Sequence changes in a nanobody against a tetratricopeptide repeat protein

The target, a tetratricopeptide repeat protein from Clostridium celatum: MLKSGDYYADVVANYTKAEEYYNLAKPFVSKTDEIYYKLAMLDVHQEKFEDAIVDLEEAINVNSENENYYRALGTIYFNENDNEKALEFIRKAFMVNENDVLTLNNAACYYMIVEEDVWRAYANIESAYDDMPKELDEKTKATIIDNYNKIKKVYDVVANDSGAVITVPTLELVY

The starting nanobody, numbered sequentially rather than by an antibody scheme: EVQLVESGGGVVQPGGSLRLSCVASRIISRPKDMAWYRQTPGNQRDWLATINSRDDTFYADSVKGRFTVSRDNAKNTVYLQMNSLRPEDTALYYCRDYLFDYWGQGTLVTVSS

Folding the sequences together gives this model.
Amino acid sequence: MLKSGDYYADVVANYTKAEEYYNLAKPFVSKTDEIYYKLAMLDVHQEKFEDAIVDLEEAINVNSENENYYRALGTIYFNENDNEKALEFIRKAFMVNENDVLTLNNAACYYMIVEEDVWRAYANIESAYDDMPKELDEKTKATIIDNYNKIKKVYDVVANDSGAVITVPTLELVY
Amino acid sequence: EVQLVESGGGVVQPGGSLRLSCVASRIISRPKDMAWYRQTPGNQRDWLATINSRDDTFYADSVKGRFTVSRDNAKNTVYLQMNSLRPEDTALYYCRDYLFDYWGQGTLVTVSS
Repeated sequence: MLKSGDYYADVVANYTKAEEYYNLAKPFVSKTDEIYYKLAMLDVHQEKFEDAIVDLEEAINVNSENENYYRALGTIYFNENDNEKALEFIRKAFMVNENDVLTLNNAACYYMIVEEDVWRAYANIESAYDDMPKELDEKTKATIIDNYNKIKKVYDVVANDSGAVITVPTLELVY
Repeated sequence: EVQLVESGGGVVQPGGSLRLSCVASRIISRPKDMAWYRQTPGNQRDWLATINSRDDTFYADSVKGRFTVSRDNAKNTVYLQMNSLRPEDTALYYCRDYLFDYWGQGTLVTVSS
């Protein structure tokens, strides 16, 4: 049931079928927080952000110690222009797992875009870039590398001229 | 939660040297971008030096050539070696972790005859 849900979500991109199989699996799994997370990611793909938030809150209610749930909330709120909630959940994801490179990527993006704090943006993206796990999927690796290169260009300017006017690059948060 | 603790401050005569230490309260598995700042009463904190995760170092013009930032990753410690100290170096000295913007409580350096 879970494997069928993942197949329809990731390979076929049939989110109605994926949701059906995830809901069928829910009574038979002990880690129901993971099902709520999968449902939330289907809602994100369909731009159903209010539904995704509800599912992530259910996931947290079952398991409050998974950084993925807080990181996803942070990204949703950031994309909805709620900067205060975005930062709150980015920081909460970090408090759960200080080594999550996806959270470090998102923090770097926030500091550059919202705060224009180049030193902090670089510190976070450098850490994410240096510590990427070997098993990280290629799309996520490419996103982190692209963000790193863009932030590094700004960092190199500021390090040589503390009065430089910066241009905020286009950066991508991850789920 | 990471806490930063500065130490090594004290009273020294002009021309003297001090070495400040900044120790993280938890073991950190990799180097972080760290900085030193100082503050005199009634003023904002002034940036002095940064060491990034690749051990590149950057200095404010006011301390370049006199201060050296370094680290010991095995001890989760960042150092500020201060040489040729002047009375105007009298200040409260802070370390800062740029990753999530942690600050220490500071250590006082007094340079006087």

All structures and mutation effects here are computed predictions, not measurements.

1. Problem: What does R54G+Y98D do to the starting design?
Solution: Predicted binding is greatly reduced, and no reliable complex emerges. In the start, the binder's CDR2 Arg54 forms salt bridges with target Glu126 and Asp130, while CDR3 Tyr98 lies against target Trp119 and Arg120. Either loss could be responsible.

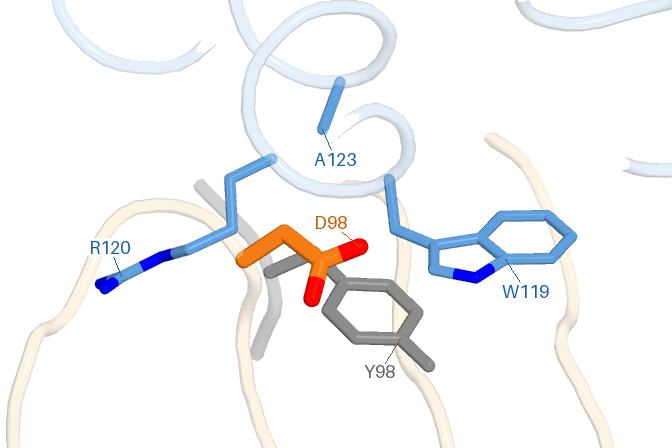
Y98D near target Trp119, Arg120 and Ala123, with the old side chain gray, the new one orange and target residues blue. Dashes in these pictures mark polar contacts in a single prediction; the text counts only contacts that most of the models share.

2. Problem: How does the starting design respond to N52F+R96D?
Solution: Predicted binding is improved, making this the current lead. Binder Asn52 hydrogen-bonds to target Tyr155, whereas Phe52 nestles against Trp119, Tyr122, Ala123 and Tyr155, a largely aromatic patch suited to a ring. Asp96 replaces a like-charge approach to target Arg120 with a salt bridge. Either mutation may contribute.

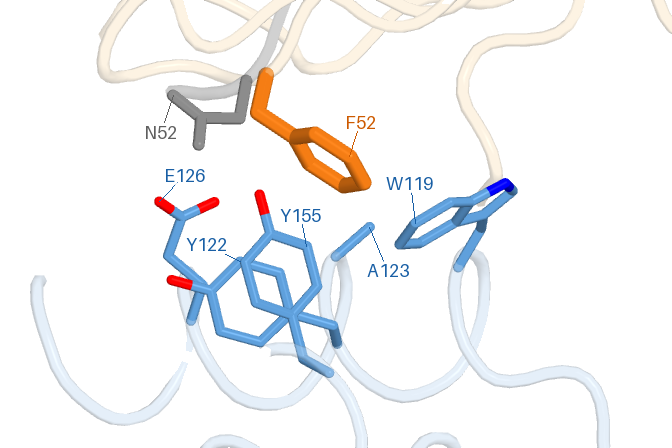
N52F with target Trp119, Tyr122, Ala123, Glu126 and Tyr155.

3. Problem: What follows from F58I+F100Y in the current lead?
Solution: Predicted binding is sharply reduced. Binder Phe58 covers target Trp119, Tyr155 and Ala159, but Ile58 makes no lasting contact. Tyr100 keeps target Phe94 and Ala107 but shifts away from Phe100's other partners, Leu87, Ile90, Arg91 and Tyr111. Disturbed packing at either site is a plausible cause.

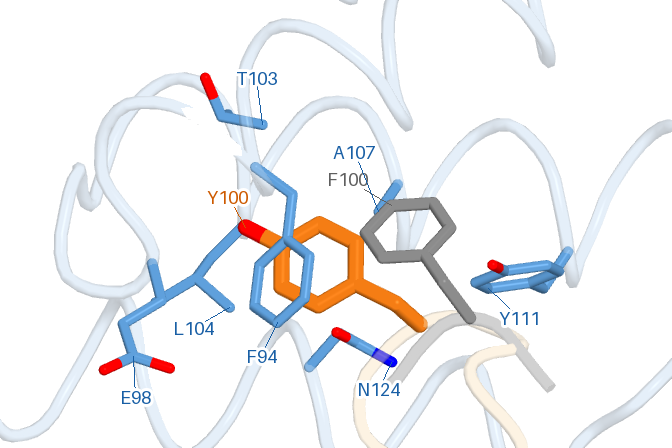
F100Y with target Phe94, Thr103, Leu104, Ala107 and Tyr111.

4. Problem: What if D96Q+D101S neutralizes these CDR3 charges?
Solution: Predicted binding is greatly reduced, leaving no dependable pose. In the current lead, binder Asp96 pairs with target Arg120 and Asp101 with target Arg91. Neutral side chains cannot form those salt bridges, which may explain the drop.

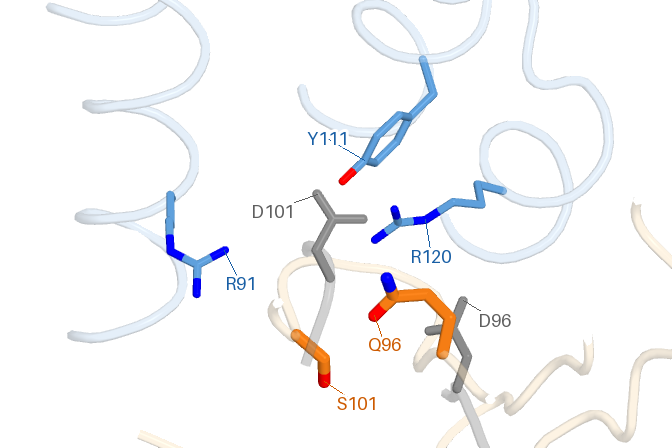
D96Q+D101S near target Arg91, Tyr111 and Arg120.

5. Problem: How does F52M+F100A fare?
Solution: This mutant's predicted binding is strongly reduced. Binder Met52 retains most of the Phe52 partners, losing target Ala123. Ala100 reaches only target Phe94, vacating much of the surface Phe100 covers, and binder Arg54 loses its salt bridges. Reduced hydrophobic burial is a likely contributor.

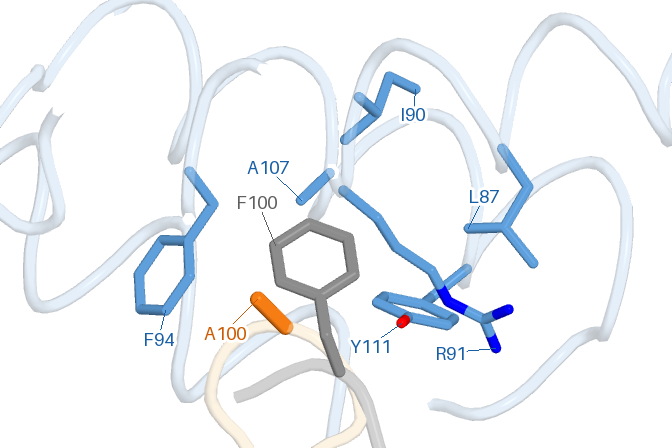
F100A with target Leu87, Ile90, Arg91, Phe94, Ala107 and Tyr111.

6. Problem: What does R54G+Y98D do when applied to the current lead?
Solution: Predicted binding is again greatly reduced, with no credible pose. Binder Phe52 and Asp96 evidently cannot offset removing both the Arg54 salt bridges and the Tyr98 ring, which here rests on target Trp119, Arg120 and Ala123.

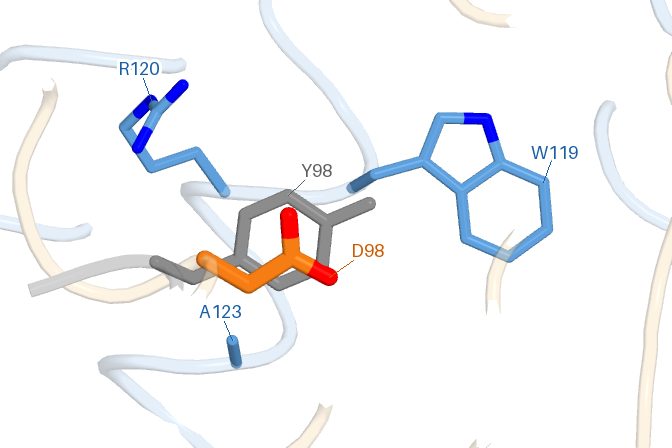
Y98D near target Trp119, Arg120 and Ala123.

7. Problem: What happens with the more polar pair Y98Q+F100H?
Solution: Predicted binding is heavily reduced. Binder Gln98 preserves the backbone hydrogen bond to target Asn124 but loses Trp119. His100 keeps target Phe94 and turns toward Glu98, leaving the rest of the Phe100 site. New hydrogen bonds apparently fail to replace the aromatic packing.

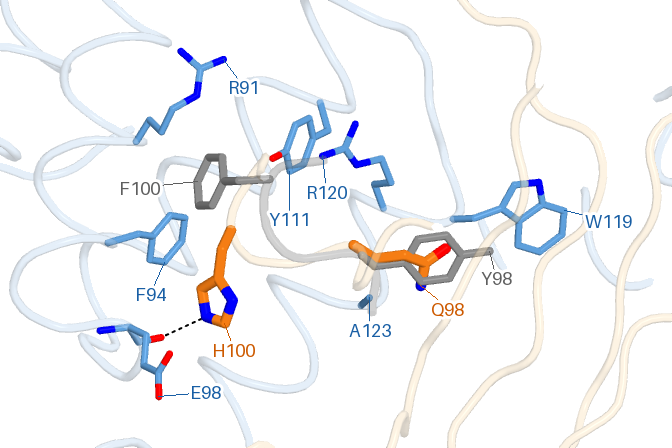
Y98Q+F100H with target Arg91, Phe94, Glu98, Tyr111, Trp119 and Arg120.

8. Problem: What is the effect of F52W+L99S?
Solution: Predicted binding is reduced. Binder Trp52 keeps the Phe52 partners and adds a hydrogen bond to target Tyr155, while Ser99, like Leu99, touches target Phe94. However, binder Asp56 and Phe58 lose Tyr155, and Ser53 loses target Glu126. The bulkier ring may displace its neighbors, though Ser99 could also matter.

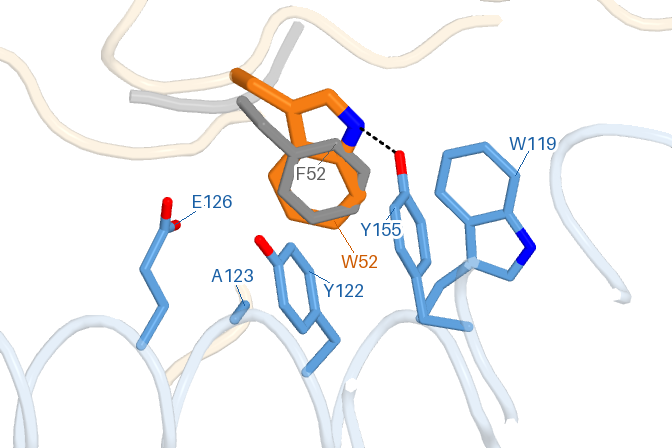
F52W with target Trp119, Tyr122, Ala123, Glu126 and Tyr155.

9. Problem: Where does D33Y+Y102F leave the design?
Solution: Its predicted binding is reduced. The binder's CDR1 Asp33 sits near the like charge of target Glu126, and Tyr33 offers a hydrogen bond instead. Phe102 adds target Met95 to the Phe94 contact. Yet the salt bridges from binder Arg30 to Asp131 and Arg54 to Asp130 disappear, perhaps through crowding by Tyr33.

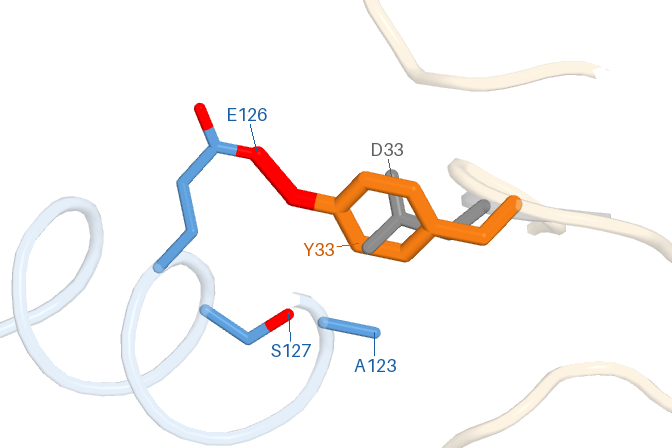
D33Y with target Ala123, Glu126 and Ser127.

10. Problem: How does D33F+R54K compare with the current lead?
Solution: Predicted binding is reduced here too. Binder Phe33 adds target Tyr122 to the Ala123 contact, but Lys54 finds no stable partner, whereas Arg54 engages target Glu126 and Asp130. Binder Arg26 also loses target Glu98. Arginine's reach may matter beyond its charge, or the ring at 33 may interfere.

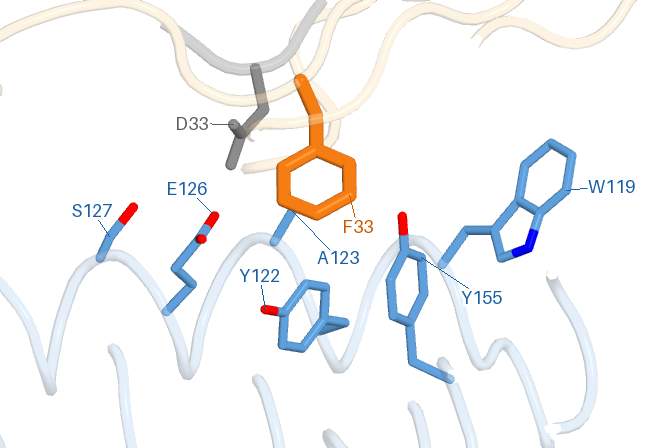
D33F with target Tyr122, Ala123, Glu126 and Ser127.

11. Problem: What comes of adding positive charge through S53K+L99R?
Solution: Predicted binding is improved, and this mutant becomes the current lead. Binder Lys53 trades serine's hydrogen bond to target Glu126 for packing there and a salt bridge with Asp130. Arg99 keeps leucine's contact with target Phe94, reaches Asn124 and hydrogen-bonds to Ser127. Long basic side chains plausibly suit this polar, acidic region.

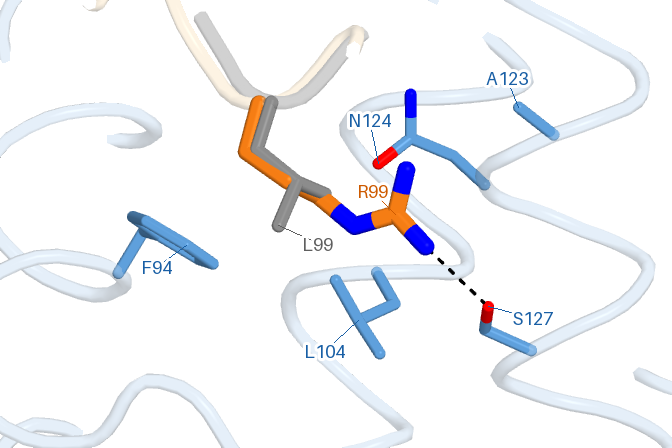
L99R with target Phe94, Asn124 and Ser127.

12. Problem: What does R99H+F100L change?
Solution: Predicted binding is essentially unchanged, so the current lead stays. Binder His99 preserves the Arg99 contacts and adds a hydrogen bond to the backbone of target Ala123. Leu100 retains only target Phe94. Gains at 99 may balance losses at 100, or leucine may simply be tolerable.

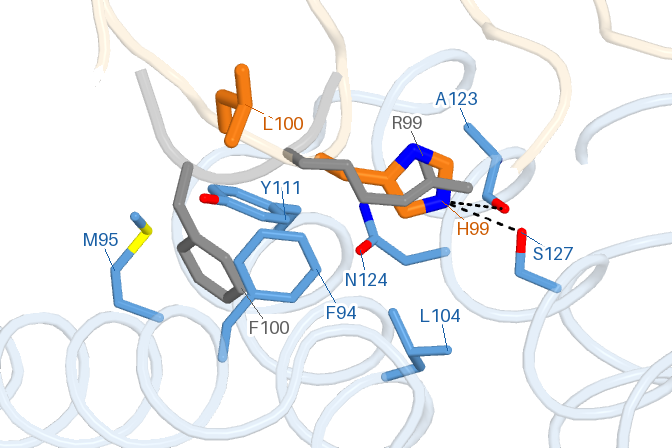
R99H+F100L with target Phe94, Tyr111, Ala123, Asn124 and Ser127.

13. Problem: What results from D96M+Y98F?
Solution: Predicted binding is reduced. Binder Met96 only grazes target Arg120, the salt-bridge partner of Asp96. Phe98 stays on target Trp119 and Arg120 but loses Ala123 and the backbone hydrogen bond to Asn124, while binder Arg99 releases target Ser127. CDR3 may be seated less well, through either mutation.

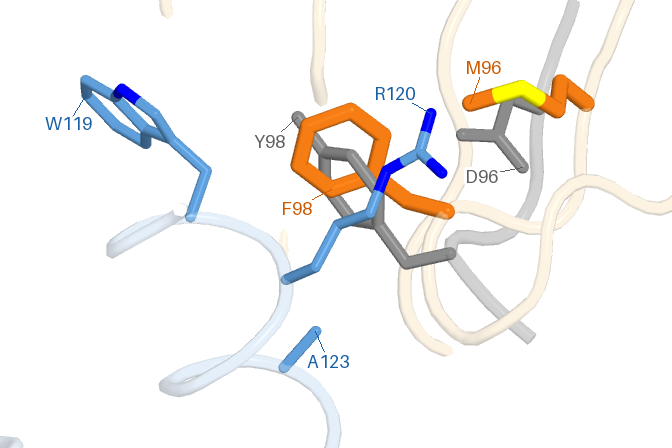
D96M+Y98F with target Trp119, Arg120 and Ala123.

14. Problem: How does K53S+F100L perform?
Solution: The mutant shows reduced predicted binding. Binder Ser53 recovers its hydrogen bond to target Glu126 but forfeits the lysine's salt bridge with Asp130, and Leu100 again touches only target Phe94. Since F100L is tolerated alongside His99, the missing lysine is a reasonable suspect, though position 99 also differs.

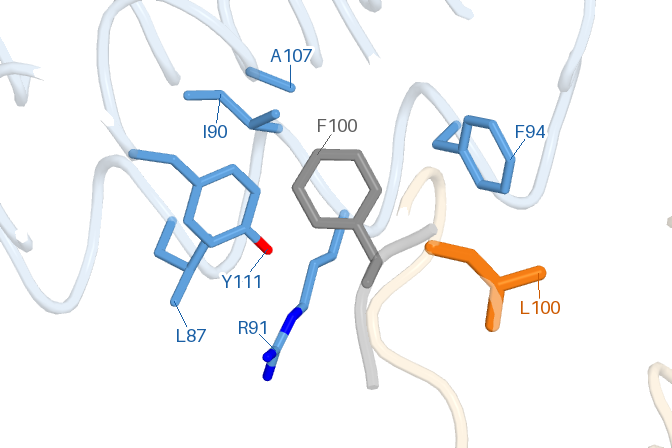
F100L with target Leu87, Ile90, Arg91, Phe94, Ala107 and Tyr111.

15. Problem: What does F58Y+Y98D produce?
Solution: Predicted binding is greatly reduced, and the model settles on no reliable complex. Binder Phe58 and Tyr98 both rest on target Trp119 in the current lead. Y98D now accompanies this collapse with Arg54 intact, suggesting that aspartate poorly replaces the ring at 98. Tyr58 cannot be judged separately.

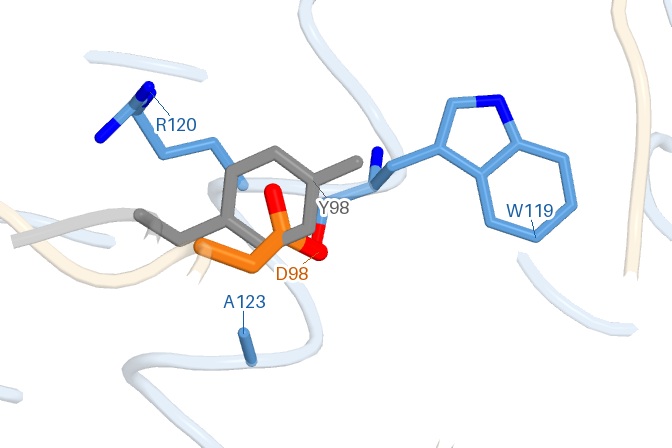
Y98D near target Trp119, Arg120 and Ala123.

16. Problem: What happens with D33A+D96R?
Solution: Predicted binding is improved, giving a new current lead. Binder Ala33 keeps target Ala123 without placing a negative charge beside Glu126, which binder Phe52 now touches. Arg96 exchanges the salt bridge with target Arg120 for a like-charge approach, so that bridge is dispensable here. Relief at 33 may outweigh this cost, but neither mutation is tested alone.

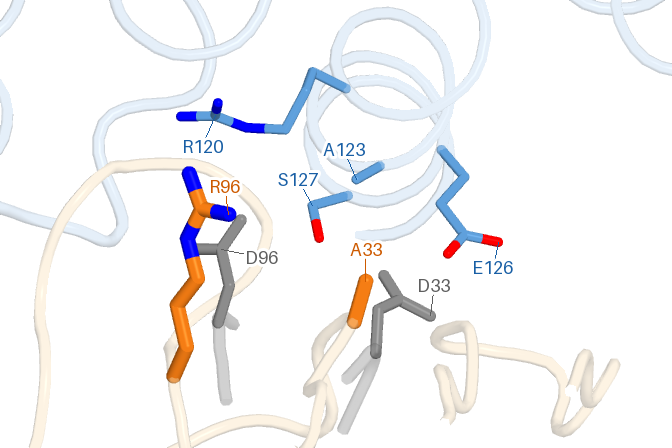
D33A+D96R with target Arg120, Ala123, Glu126 and Ser127.

Mutant 16 is the best design overall, with predicted binding greatly improved over the start and a confidently modelled interface. It carries D33A+N52F+S53K+L99R, and position 96 is back to arginine.

Its sequence: EVQLVESGGGVVQPGGSLRLSCVASRIISRPKAMAWYRQTPGNQRDWLATIFKRDDTFYADSVKGRFTVSRDNAKNTVYLQMNSLRPEDTALYYCRDYRFDYWGQGTLVTVSS

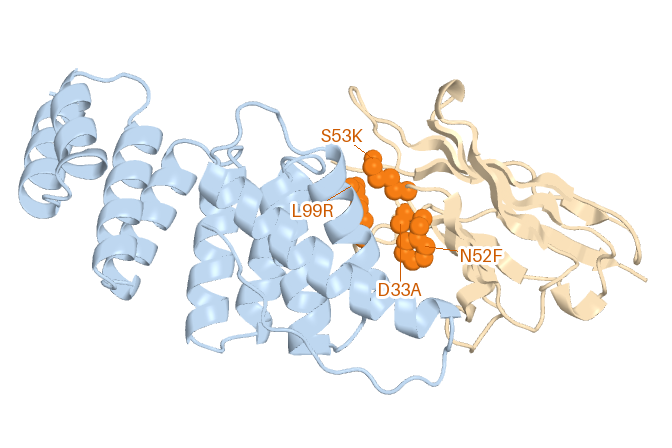
The whole final complex, with the target pale blue, the binder pale orange and side chains that differ from the start as orange spheres.

What does this target want from a binder? The predictions favor aromatic packing on its helices, flanked by complementary charges, although paired mutations leave each preference an inference. Binder Phe52, Phe58 and Tyr98 gather around target Trp119, with the phenylalanines also covering Tyr155. Binder Phe100 occupies the surface formed by target Ile90, Arg91, Phe94 and Ala107.

The target's acidic residues favor basic partners: binder Arg26 and Arg99 for Glu98, Arg30 and Lys53 for Asp131, and Arg54 for Asp130. Binder Asp101 pairs with target Arg120. Position 33 does best small and uncharged, and His99 with Leu100 is a tolerated alternative.

The predictions argue against bulky rings at binder position 33, aspartate or glutamine at 98, alanine or polar rings at 100, replacing Phe52, Phe58 or Arg54, and neutralizing 96 and 101 together. They give little support to a new contact that comes at the expense of its neighbors' packing or salt bridges.